Mutating an antibody Fv against a cyanobacterial GAF domain

The starting design is an antibody Fv that sits along an exposed loop of a GAF domain-containing protein from Cyanophyceae and reaches the neighbouring strand and helices. Every structure here, like every gain, loss or tie in binding, is a computational estimate rather than a measurement.

Target: MQLPAALETVFADNSEPDAIFQALLPALCNELQTDRCFLYLRNPHNQKGKVAYCWRRSAEIPDVTDSEWSKEPESLAAEDPLFSAALQAKPSVYVEDVETANPEVVNLAFERKHFGHRALIHAHLCEDDLLWGILQPCIFGKPRAWSESDRAIITELEQRLTPLAITYVKTVGM

Starting design: VH: QVQLQQSDAELVKPGASVKISCKASGYTFTHHYIHWAKQKPEQGLEWIGYIKPSNGLTKYNEKFKGKATLTADKSSSTAYMQLNSLTSEDSAVYFCKRESEDHWGQGTTLTVSS VL: DIQMTQSPASLSVSVGETVTITCRASENILYRLAWYQQKQGKSPQLLVYAASELGDGVPSRFSGSGSGTQYSLKINSLQSEDFGSYYCQHRYGGTGTFGGGTRLEIK

Here is the predicted structure of the unmutated complex.
Amino acid sequence: MQLPAALETVFADNSEPDAIFQALLPALCNELQTDRCFLYLRNPHNQKGKVAYCWRRSAEIPDVTDSEWSKEPESLAAEDPLFSAALQAKPSVYVEDVETANPEVVNLAFERKHFGHRALIHAHLCEDDLLWGILQPCIFGKPRAWSESDRAIITELEQRLTPLAITYVKTVGM
Amino acid sequence: QVQLQQSDAELVKPGASVKISCKASGYTFTHHYIHWAKQKPEQGLEWIGYIKPSNGLTKYNEKFKGKATLTADKSSSTAYMQLNSLTSEDSAVYFCKRESEDHWGQGTTLTVSS
Amino acid sequence: DIQMTQSPASLSVSVGETVTITCRASENILYRLAWYQQKQGKSPQLLVYAASELGDGVPSRFSGSGSGTQYSLKINSLQSEDFGSYYCQHRYGGTGTFGGGTRLEIK
């Protein structure tokens, strides 16, 4: 499958996971017209993770990058249904409006407390039923209907990014 | 086996510059960020910033922008912190630390005195 | 920058007592909080990370808790080797600010 030209250029111009992740997030936010995108990376064998990359459209949007790799709190899956779905290697979740979403899919109180997103994509980077990362573009302040074109882009990125995420996490030597 | 060996204590005059080293061993140097912290006598720890050794990317505490410059030499597996325009307020113990598993250097004492 | 307010600044307690140290962040740090112990003349040693996860080799009498902006370190049945200084540090937003520290002294 092909990505839009700006995204294909990211992969054509870069071969190392770090360089791809750095260039991808702003290009994806421009393509989707989203306000922030972050990439959460984790090792499923020891449950250590961090938000390794974050791009935001303006300085008023919080930079959610983690400073250190750390073990995920054991209570997190119980508090955050989106994270629980990701851990179970379920399909990626497209949230058009956090404020009206099914409570079994989105915990509104959790989202308001920690992120403040209005719309988001929770894209799961999984291999063999193991979660290696989550790509999360989002919008603040207004809902968003995610088009078939948006979904096709995300589906292709899941396939291309998963092996890069695995390589990156294994290379870090956690 | 992970070790961070810092350079020896320094005694310098006000207005000078100093470069403190942090040599890493026991792991692949380019795989982990190196953080730096300052601790004055009878005071707490202050985070200075970090460097990503693989590509030289840095992030600084605003208080230390212009004062500290972080670099890394991949060929020697060594991170460096340069401190410029030294004053007595820069007299402290400086630590390097590897991200993940929190391996710390032994500290380098800097004394700025006329 | 995220500011960390740590309390108390010092404590004088007896062996066997239970101690609680608190740390408040100026904004939500999503469990990205570490606790360190520092003995005089030594580098800091990790006690707790991710708010509640014990570091390797840390005795179970230490525990961390909290969420959002409020976090605590608890030491049950204080031992003589536990005196020293304690610091919290956030690990959120690409930076790492420390709390002001707590000096724990034996009464």
């Amino acid at each position: 499958m092909q990505l839009p030209a700006a995204l294909e250029t990211v992969f054509a111009d870069n071969s190392e996971p770090d360089a791809i992740f750095q260039a991808l997030l702003p290009a994806l936010c421009n393509e989707l017209q989203t306000d922030r995108c972050f990439l959460y990376l984790r090792n499923p064998h020891n449950q250590k993770g961090k938000v390794a990359y974050c791009w935001r459209r303006s300085a008023e949007i919080p930079d959610v990058t983690d400073s250190e790799w750390s073990k995920e709190p054991e209570s997190l899956a119980a508090e955050d249904p989106l994270f629980s779905a990701a851990l179970q290697a379920k399909p990626s979740v497209y949230v058009e409006d956090v404020e009206t979403a099914n409570p079994e899919v989105v915990n509104l109180a959790f989202e308001r407390k920690h992120f403040g997103h209005r719309a988001l994509i929770h894209a799961h980077l999984c291999e063999d039923d193991l979660l290696w990362g989550i790509l999360q573009p989002c919008i603040f302040g207004k809902p968003r209907a995610w088009s078939e074109s948006d979904r096709a882009i995300i589906t292709e990125l899941e396939q291309r990014l998963t092996p890069l995420a695995i390589t990156y996490v294994k290379t870090v030597g956690m | 086996q992970v070790q961070l060996q810092q350079s020896d204590a320094e005694l310098v005059k006000p207005g000078a510059s100093v470069k403190i080293s942090c040599k890493a061993s026991g792991y692949t140097f380019t795989h982990h960020y190196i953080h730096w912290a300052k601790q004055k006598p009878e005071q707490g720890l202050e985070w200075i910033g970090y460097i990503k050794p693989s590509n030289g990317l840095t992030k600084y505490n605003e208080k230390f922008k212009g004062k500290a410059t972080l670099t890394a030499d991949k060929s020697s597996s060594t991170a460096y912190m340069q401190l410029n325009s030294l004053t007595s307020e820069d007299s402290a113990v400086y630590f390097c630390k590897r991200e993940s598993e929190d391996h710390w250097g032994q500290g380098t004492t800097l004394t700025v005195s006329s | 920058d995220i500011q960390m307010t740590q309390s108390p600044a010092s404590l004088s307690v007896s062996v066997g007592e239970t101690v609680t140290i608190t740390c408040r962040a100026s904004e939500n740090i999503l469990y990205r909080l570490a606790w360190y112990q520092q003995k005089q003349g030594k580098s800091p040693q990790l006690l707790v990370y991710a708010a509640s996860e014990l570091g390797d080799g840390v005795p179970s009498r230490f525990s961390g808790s909290g969420s959002g902006t409020q976090y605590s370190l608890k030491i049950n049945s204080l031992q003589s080797e536990d005196f020293g200084s304690y610091y919290c540090q956030h690990r959120y937003g690409g930076t790492g600010t420390f709390g002001g520290g707590t000096r724990l002294e034996i009464k």

HC and LC mark the antibody's heavy and light chains, each numbered sequentially; residues without a chain label belong to the target. The backbone of CDR-L3 hydrogen-bonds to Thr65 and Ser67. CDR-H3 supplies salt bridges, pairing HC Lys97 with Glu68, HC Glu99 with Lys50 and HC Glu101 with Lys48.

Round 1 tries HC F29L + H31G. HC Phe29 has no steady target contact, while HC His31 rests against Thr171 and Val172 and hydrogen-bonds to the Thr171 backbone. Relative to the start, the pair makes a better predicted binder and gives the new working design. The leucine makes no steady contact, the glycine only grazes the helix, and HC Asp102 no longer sits near the like-charged Glu68. Relief of that repulsion may help, but neither mutation can be credited alone.

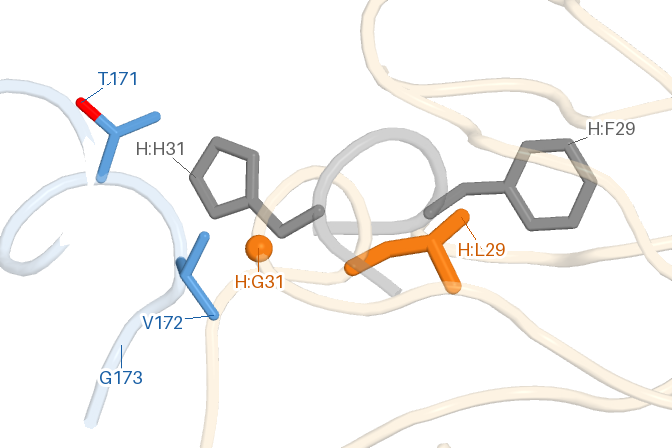
HC F29L + H31G near Thr171, Val172 and Gly173, with old side chains gray, new ones orange and target residues blue. Dashes in these pictures mark polar contacts in a single prediction; only those that persist from model to model count as bonds in the text.

Round 2 combines HC S100G + LC E53S. HC Ser100 hydrogen-bonds to Glu68 through its backbone, and LC Glu53 lies against Pro73. This version is predicted to underperform the working design and is set aside. The glycine keeps the backbone bond, but LC Ser53 leaves Pro73, LC Arg32 releases Val64, and LC Tyr49 loses its hydrogen bond to Lys71. The cost probably lies on the light-chain side.

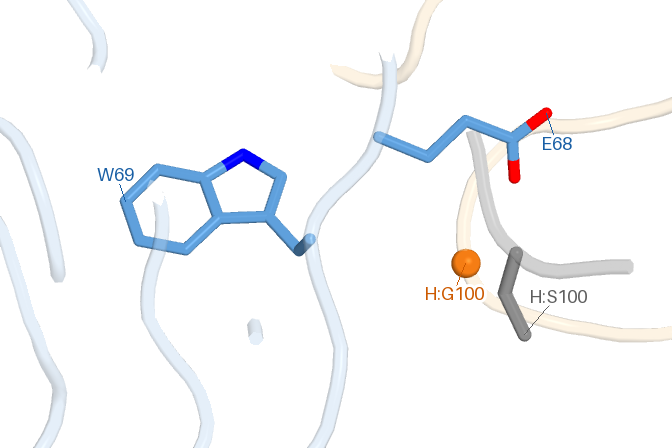
HC S100G beside the target's Glu68 and Trp69.

Round 3 introduces HC K52R + LC I29V. HC Lys52 lies against Asp18 in a salt bridge; LC Ile29 has no steady contact. With both mutations in place, predicted affinity is about unchanged, and neither is kept. The arginine trades Asp18 for packing against Tyr168, plausibly an even exchange, and the valine adds no contact.

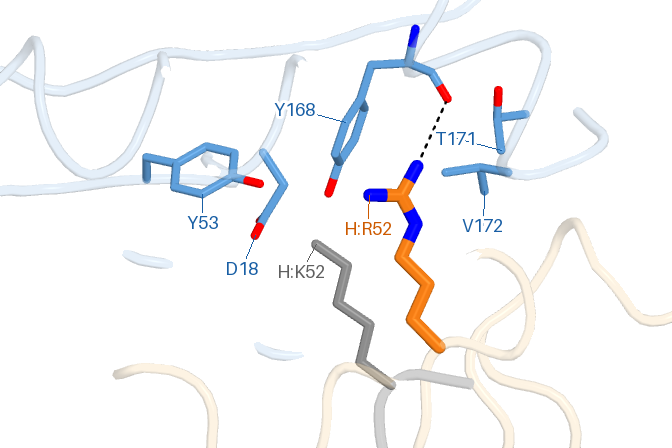
HC K52R among the target's Asp18, Tyr53, Tyr168 and Val172.

Round 4 tests HC E99H. The glutamate pairs with Lys50 and both touches and hydrogen-bonds to Trp69. Relative to the working design, the mutation makes a far poorer predicted binder and is dropped. The complex cannot be modelled reliably, so its contacts are unknown. A mostly neutral histidine is likely a poor partner for Lys50.

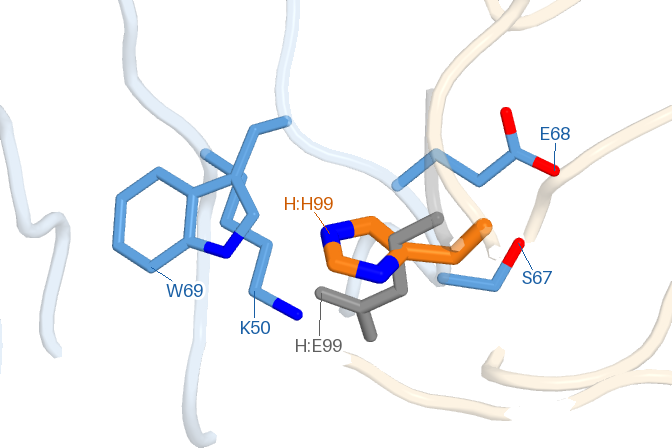
HC E99H with the target's Lys50, Glu68 and Trp69.

Round 5 makes LC R91P. The arginine hydrogen-bonds to Ser67 through its backbone and leans on Glu68. The Fv carrying proline is predicted to fall far behind the working design and is discarded. No dependable binding arrangement emerges. Proline lacks an amide hydrogen and restricts the backbone, so it may distort the pairing between CDR-L3 and the target loop.

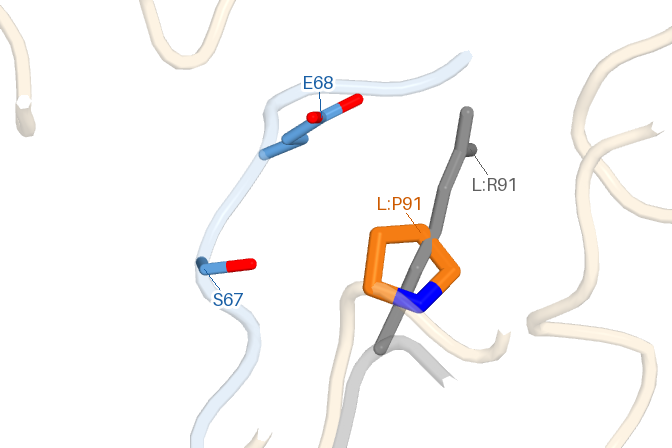
LC R91P beside the target's Ser67 and Glu68.

Round 6 tries HC I34V + LC I29V + LC G94Q. Neither isoleucine steadily touches the target, while the LC Gly94 backbone hydrogen-bonds to Ser67. Once these are in the sequence, affinity is expected to be lower, so the working design stands. The valines make no steady contact, and the glutamine lies against Thr65 without the Ser67 bond. That lost bond may contribute.

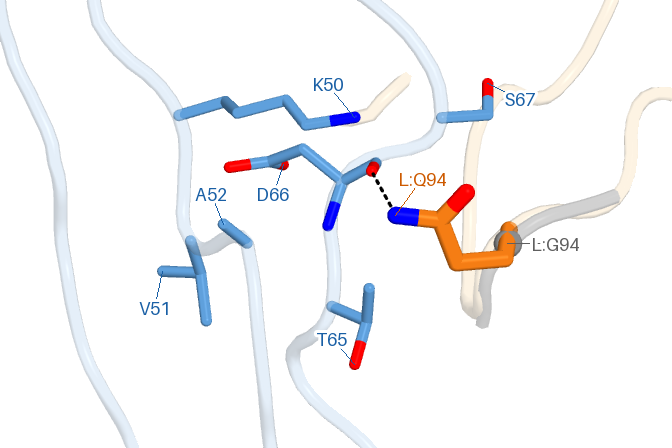
LC G94Q near the target's Lys50, Thr65, Asp66 and Ser67.

Round 7 combines HC E99R + LC Y49F + LC Y92R. HC Glu99 holds Lys50 and Trp69. LC Tyr49 covers Ser70 and Lys71, LC Tyr92 covers Asp63, and these tyrosines hydrogen-bond to the backbones of Lys71 and Asp63, respectively. Against the working design, the trio makes a much poorer predicted binder and is rejected. Its placement is uncertain. Positive charge facing Lys50 is a likely cause, consistent with round 4, though the tyrosine changes may also matter.

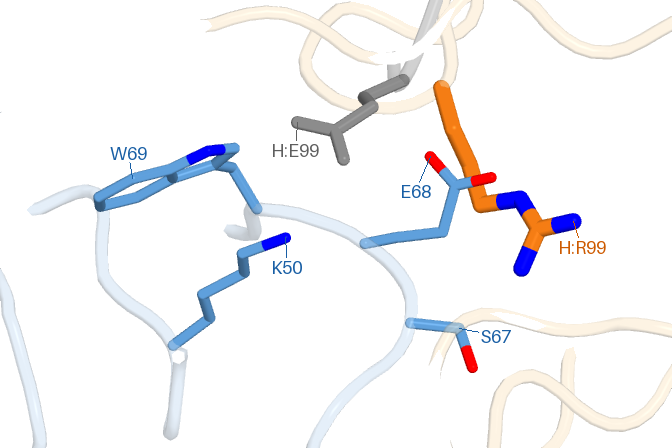
HC E99R, overlaid on the earlier design's pose, near Lys50, Glu68 and Trp69.

Round 8 makes HC K52R + LC G55A + LC G96T. The lysine pairs with Asp18, and neither glycine has a steady contact. This variant is predicted to outperform the working design and replaces it. The arginine now hydrogen-bonds to Tyr168 as well as touching it, HC His32 meets Gly173, and LC Arg91 forms a salt bridge with Glu68. Since HC K52R was part of a tie in round 3, the new LC residues may help by shaping their loops, though neither steadily touches the target.

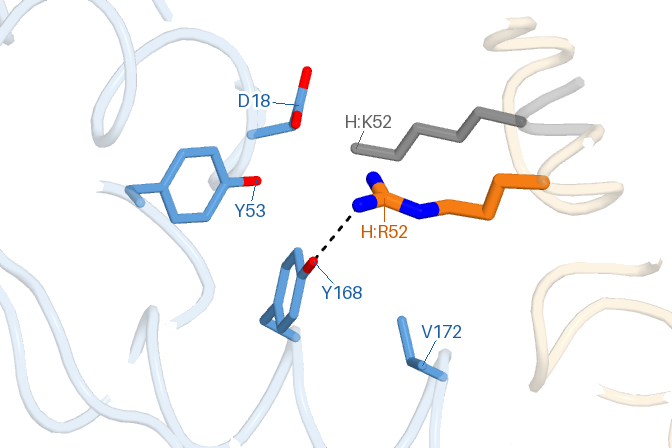
HC K52R with the target's Asp18, Tyr53, Tyr168 and Val172.

Round 9 tests LC G93H, at a glycine whose backbone pairs with that of Thr65. With histidine there, computed affinity is far lower, and the glycine stays. The histidine preserves the pairing and adds packing and a hydrogen bond to Asp63, while HC Thr30 gains a bond to the Thr171 backbone. These contacts do not explain the loss; the loop may need a conformation that glycine adopts more easily.

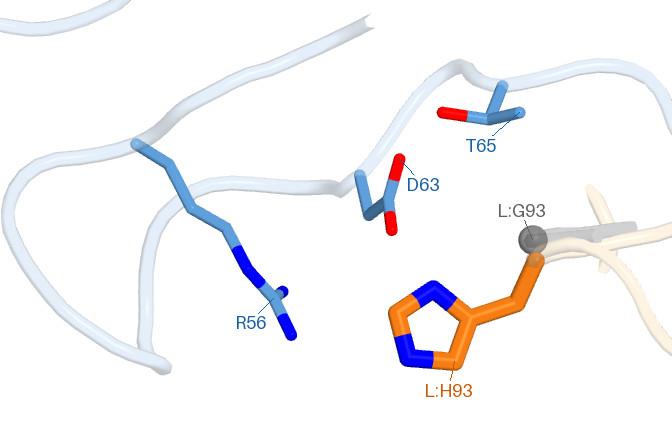
LC G93H among the target's Arg56, Asp63 and Thr65.

Round 10 tries HC S100G alone, with the serine now resting against Trp69. Relative to the working design, it makes a better predicted binder and is carried forward. The glycine only brushes Lys48 and Glu68, and LC Arg91 loses its salt bridge, so contacts do not account for the gain. Extra backbone freedom might. The result also points to LC E53S as the liability in round 2, although the background differs.

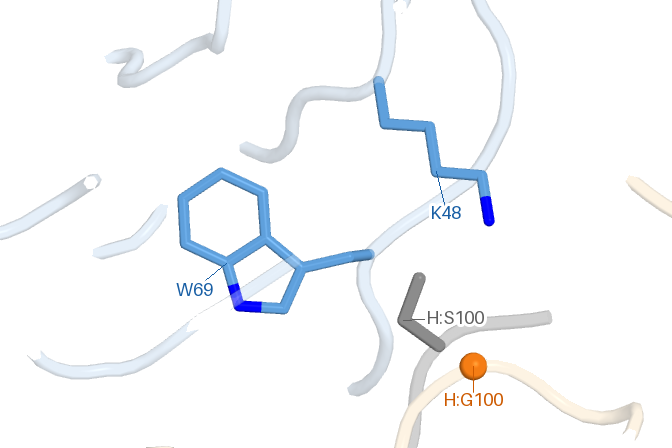
HC S100G near the target's Lys48 and Trp69.

Round 11 isolates LC G94Q, replacing the glycine that hydrogen-bonds to Ser67. This version is predicted to bind less well than the working design and is not kept. The glutamine merely skims Thr65 and Ser67. LC Gly93 picks up a backbone bond to Ser67, apparently without making up the loss.

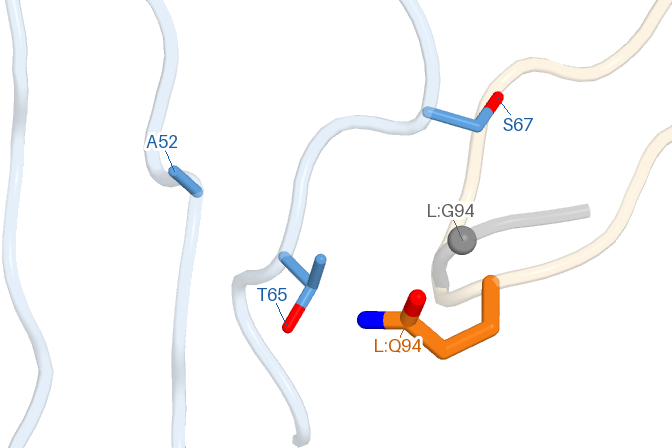
LC G94Q beside the target's Ala52, Thr65 and Ser67.

Round 12 combines HC Y33G + HC P53L + LC G94Q. HC Tyr33 grazes Lys50, HC Pro53 has no steady contact, and LC Gly94 bonds to Ser67. Once all three are present, predicted affinity is higher, and this becomes the working design. The new residues touch the target lightly at most, but HC Asn55 gains a hydrogen bond to Asp18 and HC Arg98 one to the Gly173 backbone, while HC Glu99 comes close to the like-charged Glu68. Since LC G94Q alone was unfavorable, the HC pair probably drives the gain, perhaps by letting the heavy-chain loops settle differently.

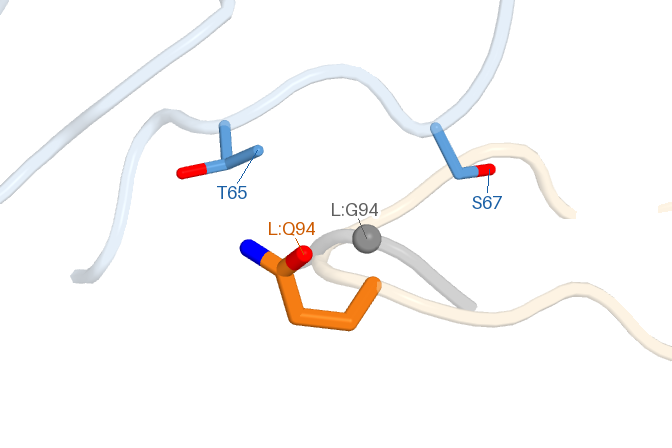
LC G94Q with the target's Thr65 and Ser67.

Round 13 introduces HC G31S + LC G93Y + LC T95H. HC Gly31 brushes Thr171 and Val172, LC Gly93 pairs with the Thr65 and Ser67 backbone, and the LC Thr95 backbone bonds to Ser67. Compared with the working design, the set makes a far poorer predicted binder and is dropped. The backbone bonds survive, the serine meets Thr171 and the tyrosine meets Asp63, but HC Asn55 loses Asp18. As in round 9, a ring in place of LC Gly93 is suspect, though it is not isolated here.

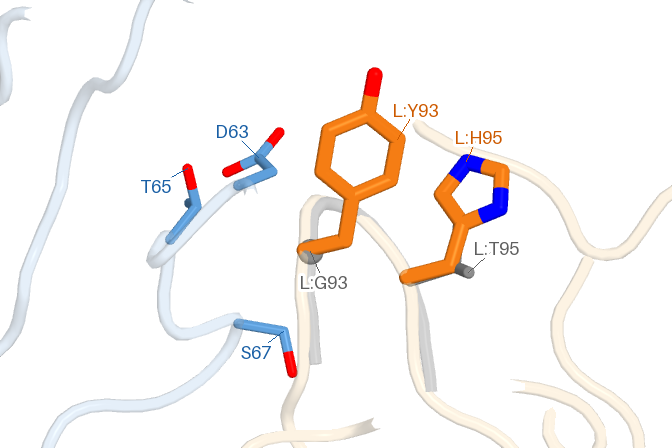
LC G93Y + T95H along the target's Asp63, Thr65 and Ser67.

Round 14 tries LC Y92D + G93D. The tyrosine holds Asp63, and the glycine pairs with Thr65 and Ser67. The Fv carrying both aspartates is predicted to trail the working design by a wide margin and is discarded. It cannot be placed on the target with confidence. Repulsion from Asp63 and Asp66 plausibly compounds the loss of the glycine.

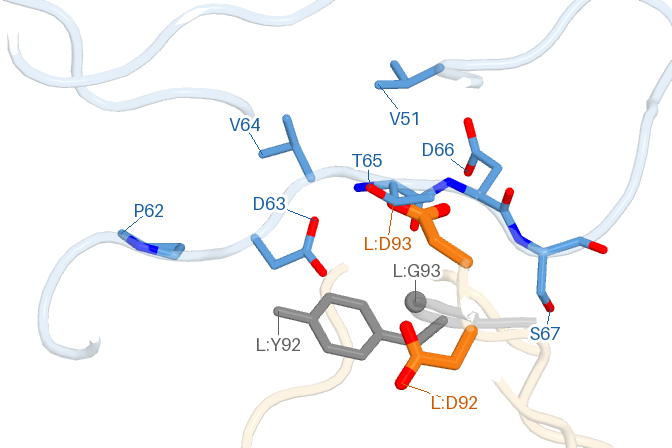
LC Y92D + G93D, overlaid on the earlier design's pose, beside the target loop from Pro62 to Ser67.

The best design overall comes from round 12. It carries HC F29L + H31G + Y33G + K52R + P53L + S100G and LC G55A + G94Q + G96T, has a confidently modelled interface, and is predicted to bind far better than the start.

Final design: VH: QVQLQQSDAELVKPGASVKISCKASGYTLTGHGIHWAKQKPEQGLEWIGYIRLSNGLTKYNEKFKGKATLTADKSSSTAYMQLNSLTSEDSAVYFCKREGEDHWGQGTTLTVSS VL: DIQMTQSPASLSVSVGETVTITCRASENILYRLAWYQQKQGKSPQLLVYAASELADGVPSRFSGSGSGTQYSLKINSLQSEDFGSYYCQHRYGQTTTFGGGTRLEIK

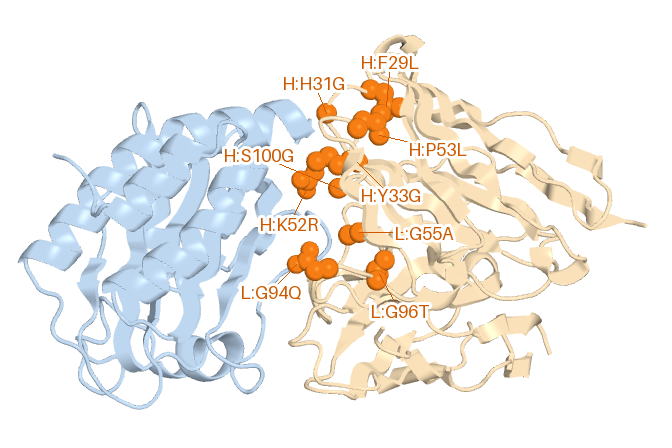
The final complex, with the target pale blue, the antibody pale orange and side chains that differ from the start as orange spheres.

Against this target, the predictions favor a CDR-L3 that pairs backbone to backbone with Thr65 and Ser67, keeping LC Arg91, Tyr92 and Gly93. They also favor complementary charges: acidic HC Glu99 and HC Glu101 facing Lys50 and Lys48, and basic HC Lys97 and LC Arg32 facing Glu68 and Asp66. Around this core, the long side chain of HC Arg52 spans Asp18 and Tyr168, aromatic LC Tyr49 covers Ser70 and Lys71, and LC Glu53 reaches Pro73.

Glycine is favored at HC 100, and the other predicted gains come from combinations that include residues with little direct contact. The predictions argue against replacing the acid at HC 99, putting proline at LC 91, adding bulk at LC 93, or making LC 92 and 93 acidic together.